# A nanobody against the PUA domain of tRNA-guanine(15) transglycosylase

The target is the PUA domain of tRNA-guanine(15) transglycosylase from Korarchaeum cryptofilum.

Target sequence: KGRVVVKGLFSDTVARGTTVFVKFVKEADPSIRPKSEVIVVNESDELLATGKAVLSGVEYHQYHPDHPFIIIRRHV

Starting nanobody, numbered sequentially along the chain: QVQLVESGGGLVQPGGSLRLSCAASGIGDHFYVAGWYRQAPGKQRELVARSIDALYLEYADSVKGRFTISRDNDKSTVYLQMNSLKPEDTAVYYCNIEVFKLGRRGPDTSWGQGTQVTVSS

All structures and outcomes described here are computed predictions, untested by experiment.

## The CDR3 rim and neighbouring loops

The first candidate carries Arg104→Glu + Gly106→Asp in the binder's CDR3. Arg104 only grazes target Tyr63 and His67, and Gly106 grazes target His64. Relative to the starting design, this candidate is predicted to bind better, and it becomes the running best. Both new residues remain peripheral, and binder Tyr56 loses its packing against target Thr18, so the contacts do not explain the gain.

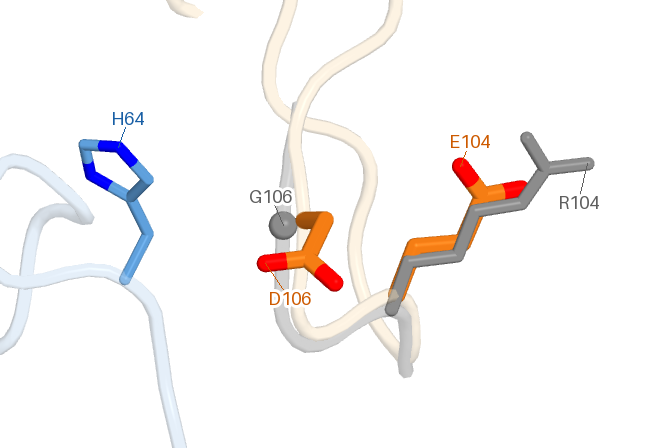
Arg104→Glu + Gly106→Asp near target His64, with old side chains in gray, new ones in orange and target residues in blue. Only one of the repeated predictions is pictured each time, with dashes for its possible hydrogen bonds; the description keeps to bonds found in a majority of the models.

Glu104→Lys reverses the charge of the residue skimming target Tyr63 and His67. The predicted affinity roughly equals that of the running best, which keeps Glu104. Lysine makes the same faint contacts, suggesting that charge matters little here.

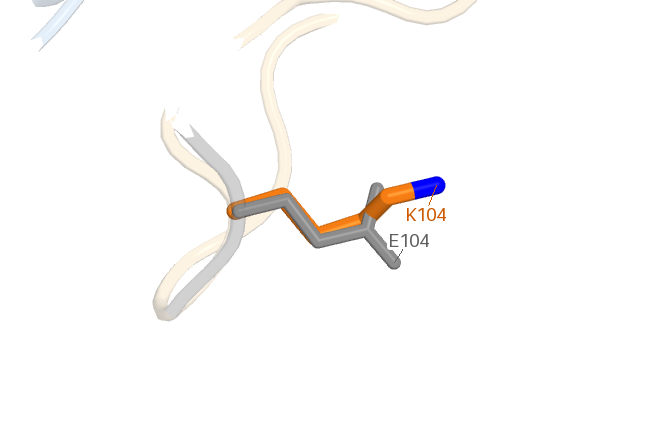
Close-up of the binder's Glu104→Lys.

Val33→Ile + Glu104→Arg enlarges a CDR1 residue that just reaches target Asp66 and restores the original arginine beside target Tyr63 and His67. With these mutations, modelled affinity falls. Ile33 now presses against Asp66, while Arg104 stays marginal. Since position 104 tolerates lysine, extra hydrocarbon beside the target's carboxylate is the likelier cause, though it is not tested alone.

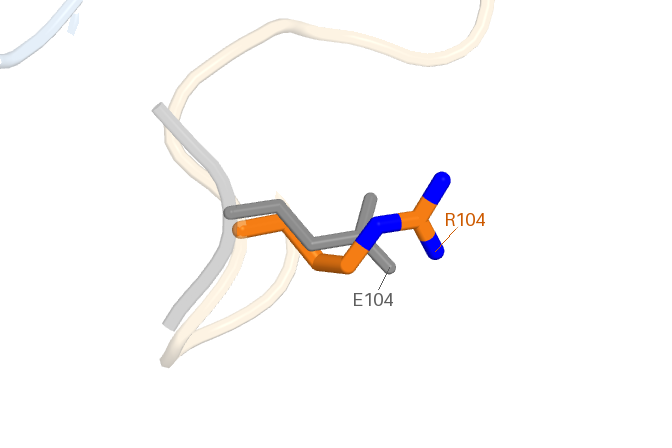
Close-up of the binder's Glu104→Arg.

Ile52→Val + Phe100→Trp alters two packing residues: Ile52 rests on target Phe21, and Phe100 on target His64, Asp66, His67 and Pro68. By the model's reckoning, this candidate is a far weaker binder than the running best. It cannot be placed reliably on the target. The indole may be too bulky, the valine too short, or both.

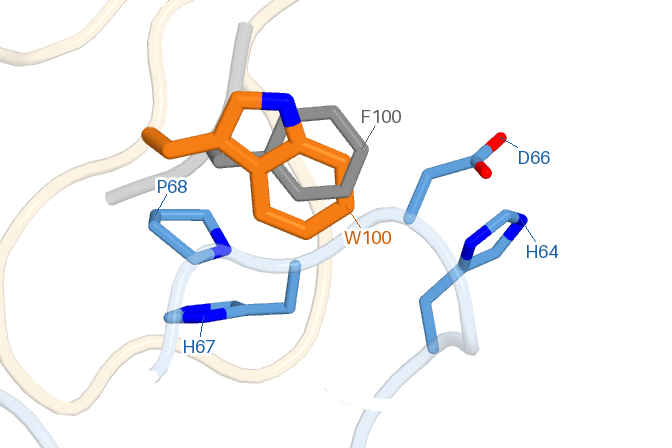
Phe100→Trp among target His64, Asp66, His67 and Pro68.

Next comes Asp53→Asn + Pro107→Glu. Asp53 hydrogen-bonds to the backbone and side chain of target Thr19 and touches target Phe21, while Pro107 lies against target His64. As a result of the pair, much predicted affinity is lost, and the bound arrangement becomes uncertain. Asparagine trades an acceptor oxygen for a donor group, and glutamate removes proline's restraint on the loop; either could be responsible.

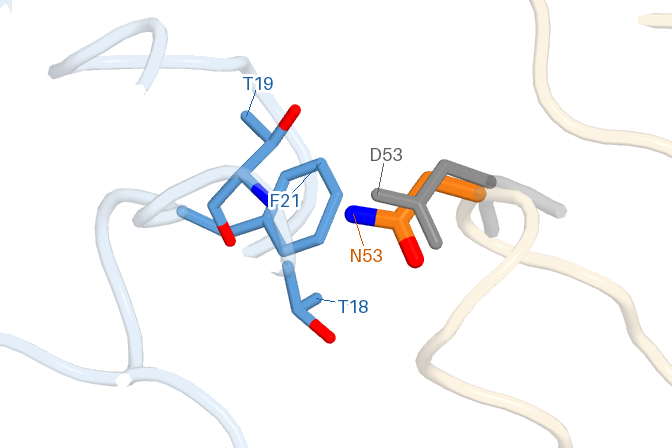
Asp53→Asn, laid onto the earlier design's pose, beside target Thr18, Thr19 and Phe21.

## CDR1 and CDR2 around target Phe21 and Lys23

Glu58→Thr + Asp106→Gln replaces the salt-bridge partner of target Lys23 and a residue brushing target His64. Relative to the running best, it is expected to bind about the same, and it is not kept. Thr58 has no lasting contact and Gln106 remains peripheral. However, binder Tyr56 reaches target Thr13 and binder Arg105 forms a salt bridge with target Glu59, which may offset the lost ion pair.

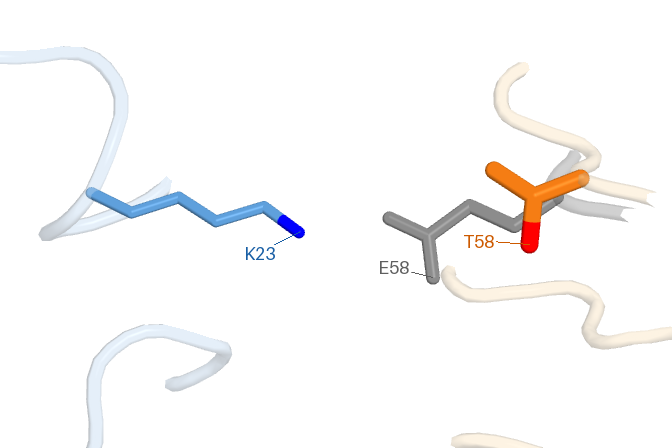
Glu58→Thr beside target Lys23.

Tyr56→Asp changes a residue that lies across target Phe21, Lys23 and Phe24. The computed affinity trails that of the running best by a wide margin, and no dependable complex emerges. Although aspartate could in principle pair with Lys23, this largely aromatic patch seems to need the broad face of a ring.

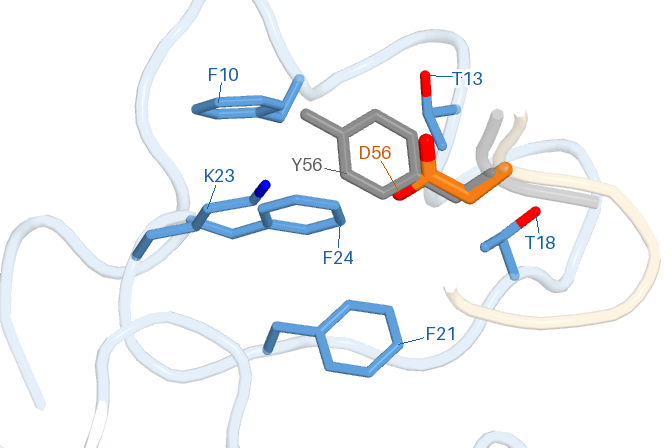
Tyr56→Asp with target Phe10, Thr13, Thr18, Phe21, Lys23 and Phe24.

Phe31→Leu + Asp53→Glu changes the CDR1 ring resting on target Phe21 and Pro68, together with the hydrogen-bond partner of target Thr19. With the binder so modified, expected affinity falls steeply. The model settles on no trustworthy binding geometry. Glutamate may overshoot Thr19, or leucine may substitute poorly for a flat ring.

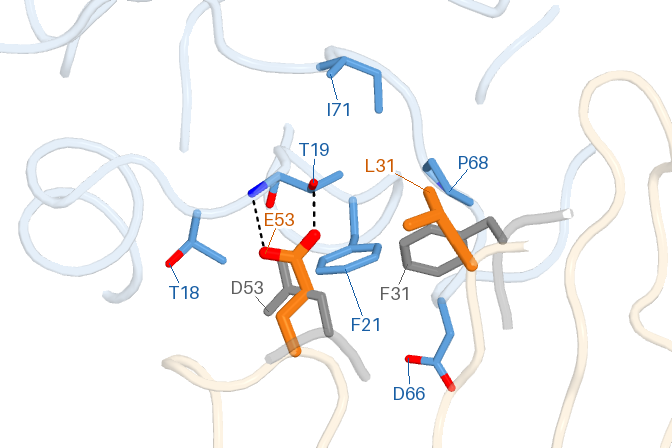
Phe31→Leu + Asp53→Glu near target Thr18, Thr19, Phe21, Asp66 and Pro68.

Phe31→His + Leu55→Gly puts a different ring against target Phe21 and Pro68 and removes a side chain touching target Thr18. By the model's reckoning, this candidate is about as good a binder as the running best, which stays unchanged. His31 keeps both partners, suggesting that a polar ring can serve. Gly55 makes no steady contact, and binder Asp53, Tyr56 and Phe100 lose their respective contacts with the target's Thr19 backbone, Lys23 and Pro68. Why these losses cost so little is unclear.

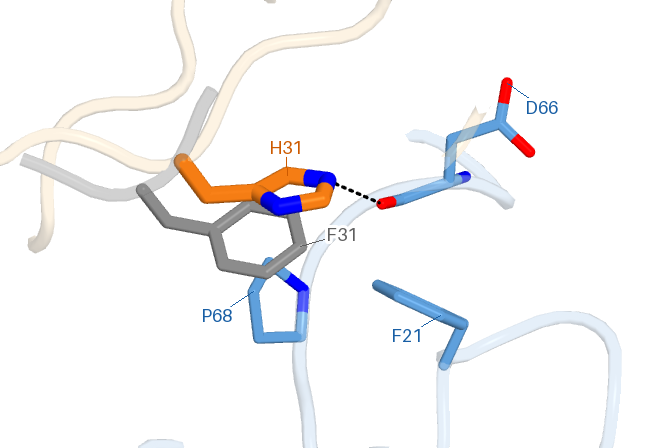
Phe31→His beside target Phe21, Asp66 and Pro68.

Arg50→Glu reverses a charge that forms a salt bridge with target Asp66 but also sits near the positive target Lys23. As a result, a great deal of predicted affinity is lost, and the binder's placement is uncertain. Turning attraction to Asp66 into repulsion probably outweighs any relief near Lys23.

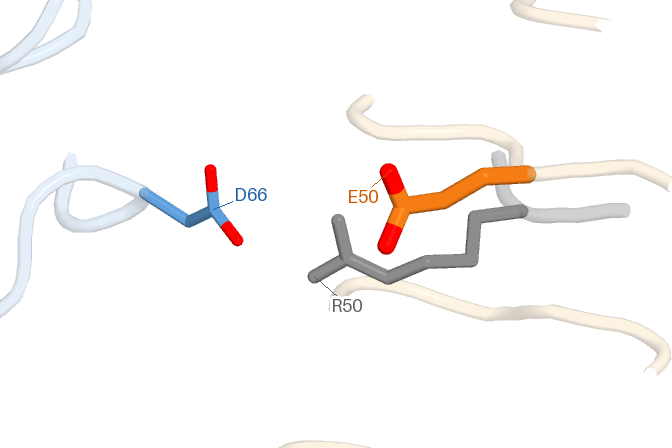
Arg50→Glu beside target Asp66.

Ile52→Pro + Ala54→Val changes a residue packed against target Phe21 and a nearby one with no stable target contact. Relative to the running best, this candidate is predicted to bind better, and both mutations are carried forward. Pro52 still meets Phe21, and binder Val54 remains unengaged. Binder Asp53 and Tyr56 gain packing against target Thr18 and Thr13, respectively, so the pair may work by shaping CDR2 to seat its neighbours more closely.

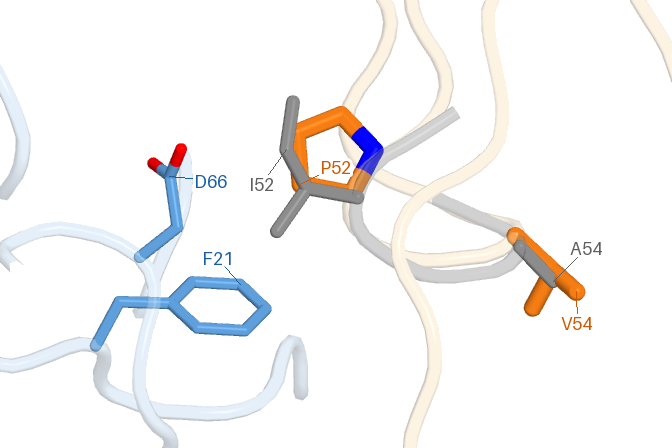
Ile52→Pro + Ala54→Val with target Phe21 and Asp66.

## CDR3 along target Gln62 to Pro68

In Phe100→Leu + Arg105→Ile, the outgoing ring covers target His64, Asp66, His67 and Pro68. The arginine packs against target Gln62 and Tyr63, hydrogen-bonds to Gln62, and pairs backbone to backbone with His64. The modelled affinity trails that of the running best. Leu100 retains only His67 and Pro68, while Ile105 keeps the packing and backbone bond but loses the bond to Gln62. These losses apparently outweigh new packing of binder Val33 against Asp66 and a backbone hydrogen bond from binder Lys101 to His67.

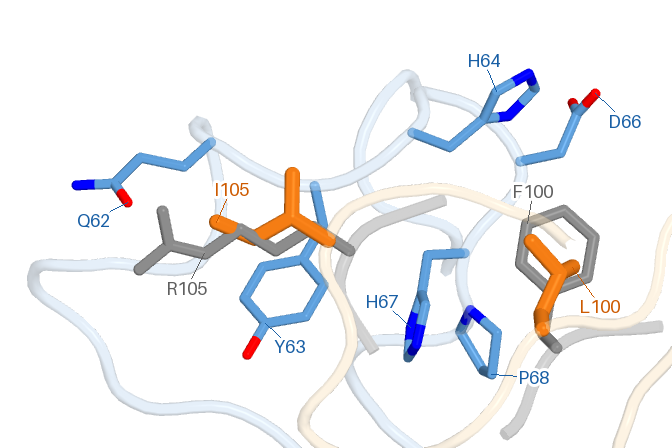
Phe100→Leu + Arg105→Ile with target Gln62, Tyr63, His64, Asp66, His67 and Pro68.

Glu98→Lys + Leu102→Phe replaces an acid lying near target Asp66 and a residue that grazes target Val54. Through these mutations, predicted affinity rises, and the candidate becomes the running best. Lys98 has no persistent partner, and Phe102 still only grazes the valine. Relief of repulsion between the two carboxylates is the likely reason.

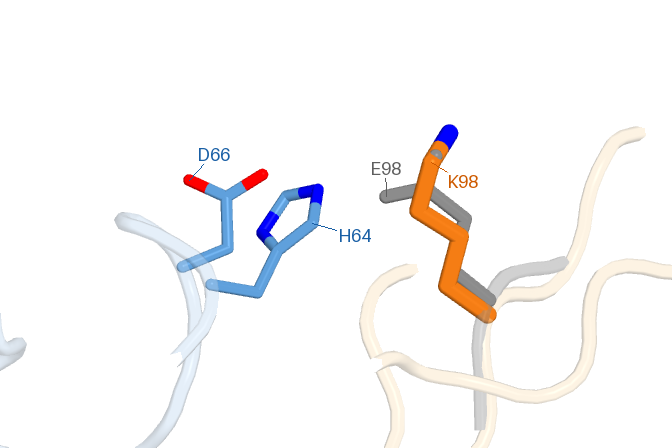
Glu98→Lys near target His64 and Asp66.

Phe102→Leu restores the original residue beside target Val54 while retaining Lys98. By the model's reckoning, it binds about as well as the running best, so Phe102 stays. Leucine's contact is just as faint. This points to Glu98→Lys as the source of the preceding gain: removing a like charge can apparently help even when no salt bridge forms.

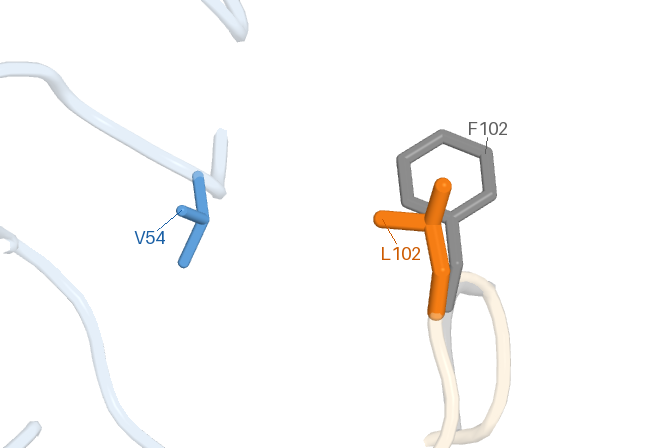
Phe102→Leu beside target Val54.

## CDR2 along target Arg16 to Phe24

Arg50→Tyr + Leu55→Ile changes the salt-bridge partner of target Asp66 and a residue that touches target Thr18 and makes a backbone hydrogen bond with target Arg16. As a result, computed affinity is lost. Tyr50 packs against Asp66 and hydrogen-bonds to it, Ile55 lies along target Arg16, Gly17 and Thr18, and binder Asp53 loses its bond to the side chain of target Thr19. A neutral hydrogen bond may be a poor substitute for the ion pair, though this candidate alone cannot separate the mutations.

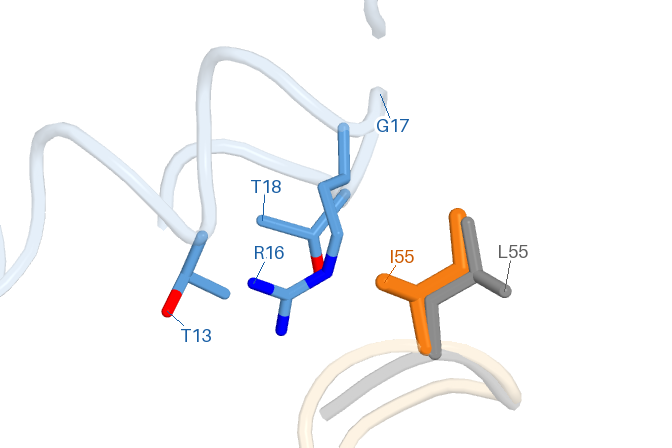
Leu55→Ile with target Thr13, Arg16, Gly17 and Thr18.

In Tyr56→Asn + Gly103→Leu, the tyrosine spans target Thr13, Phe21, Lys23 and Phe24, and the glycine scarcely reaches target Tyr63. Relative to the running best, this candidate is expected to bind far worse. Asn56 merely skims target Thr18, Phe21 and Phe24, and Leu103 skims target Pro34 and Tyr63. Lost ring packing is the likely cause, as with aspartate at position 56, although replacing glycine may also strain CDR3.

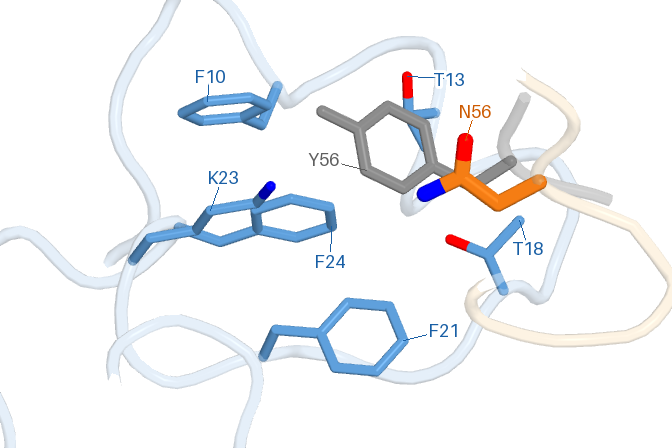
Tyr56→Asn among target Phe10, Thr13, Thr18, Phe21, Lys23 and Phe24.

Asp53→Gln + Asp106→Ser removes two acids: the first bonds to target Thr19 and packs against target Thr18 and Phe21, and the second brushes target His64. The expected affinity trails that of the running best. Gln53 keeps Thr18 and the bond to the Thr19 backbone but gives up the side-chain bond and Phe21; Ser106 has no steady contact. Since position 106 was marginal already, a poorer fit at 53 seems the likelier cause.

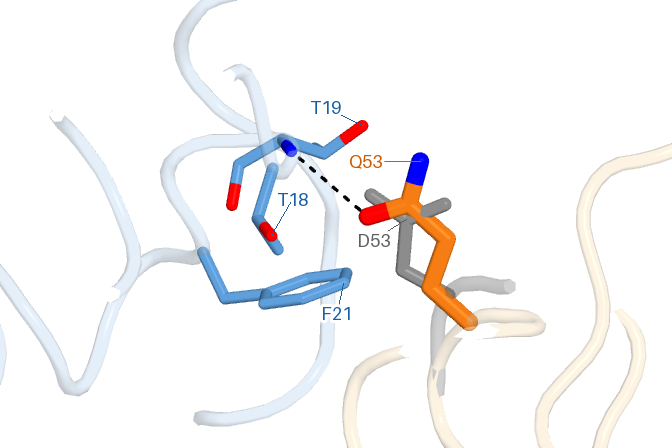
Asp53→Gln beside target Thr18, Thr19 and Phe21.

Leu55→Phe + Tyr56→Arg changes the leucine at target Arg16 and Thr18 and the ring over target Thr13, Phe21, Lys23 and Phe24. With this pair, modelled affinity falls sharply, and no reliable bound structure is found. The result fits a need for the ring at 56, though phenylalanine could also crowd position 55.

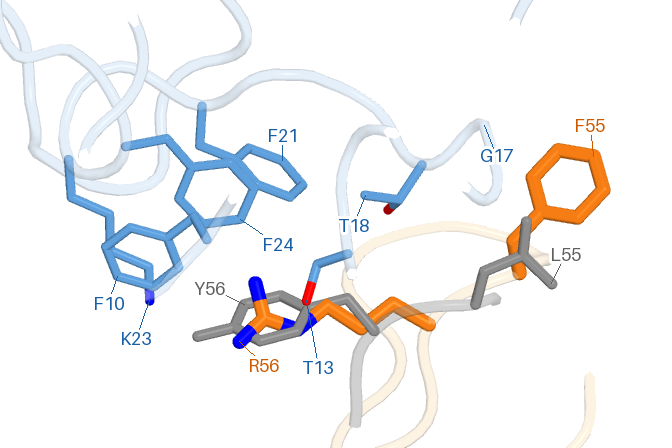
Leu55→Phe + Tyr56→Arg with target Thr13, Gly17, Thr18, Phe21, Lys23 and Phe24.

Leu55→Ile alone alters the contact with target Arg16 and Thr18, leaving binder Arg50 in place. By the model's reckoning, it is a stronger binder than the running best, and it is kept. Ile55 trades the backbone hydrogen bond for packing along target Arg16, Gly17 and Thr18, and binder Tyr56 now reaches target Phe10. Branching nearer the backbone probably suits this surface. The result also implicates Arg50→Tyr in the loss seen when the two were combined.

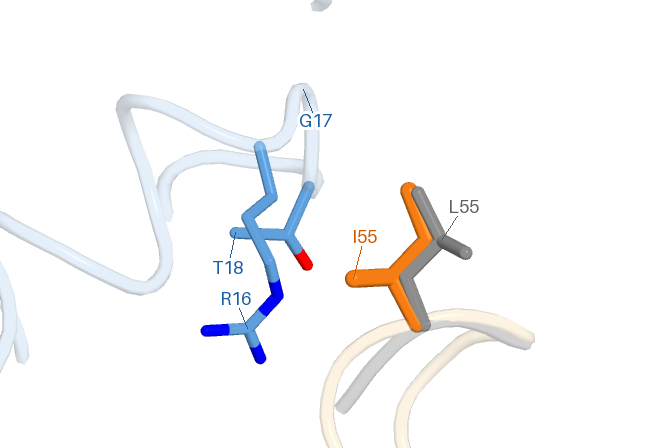
Leu55→Ile beside target Arg16, Gly17 and Thr18.

## The whole interface

The best design overall carries Ile52→Pro + Ala54→Val + Leu55→Ile + Glu98→Lys + Leu102→Phe + Arg104→Glu + Gly106→Asp. It is predicted to bind far better than the starting nanobody, with a confidently modelled interface.

Final sequence: QVQLVESGGGLVQPGGSLRLSCAASGIGDHFYVAGWYRQAPGKQRELVARSPDVIYLEYADSVKGRFTISRDNDKSTVYLQMNSLKPEDTAVYYCNIKVFKFGERDPDTSWGQGTQVTVSS

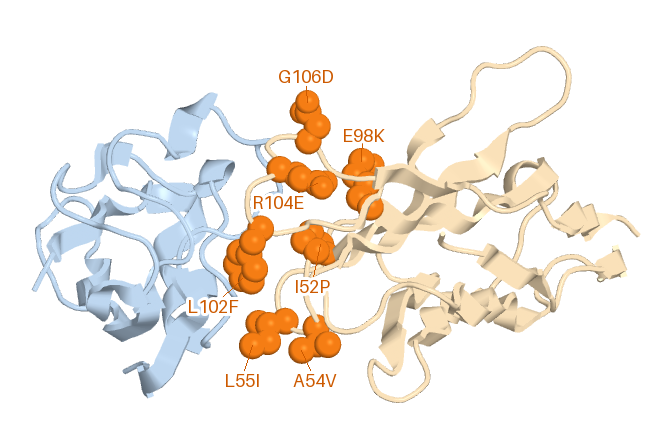
The final complex, with the target in pale blue, the binder in pale orange and side chains that differ from the start as orange spheres.

The predictions favor a binder whose CDR2 follows the target closely. They point to tyrosine at 56 over target Phe10, Thr13, Phe21, Lys23 and Phe24, a positive arginine at 50 for target Asp66, and a short aspartate at 53 for target Thr18 and Thr19, although 53 was only varied alongside other positions. Isoleucine is preferred to leucine at 55, and Pro52 and Val54 are favored as a pair.

In CDR3, the predictions favor retaining Phe100, Arg105 and Pro107 along target Gln62 to Pro68, again on the evidence of paired mutations, and lysine over glutamate at 98. A ring at CDR1 position 31 appears suitable, while binder positions 58, 102, 104 and 106 allow some latitude. The changes to avoid are acids near target Asp66, loss of the ring at 56 and, less certainly, longer side chains at 53, extra bulk at 33 and a different size at 100.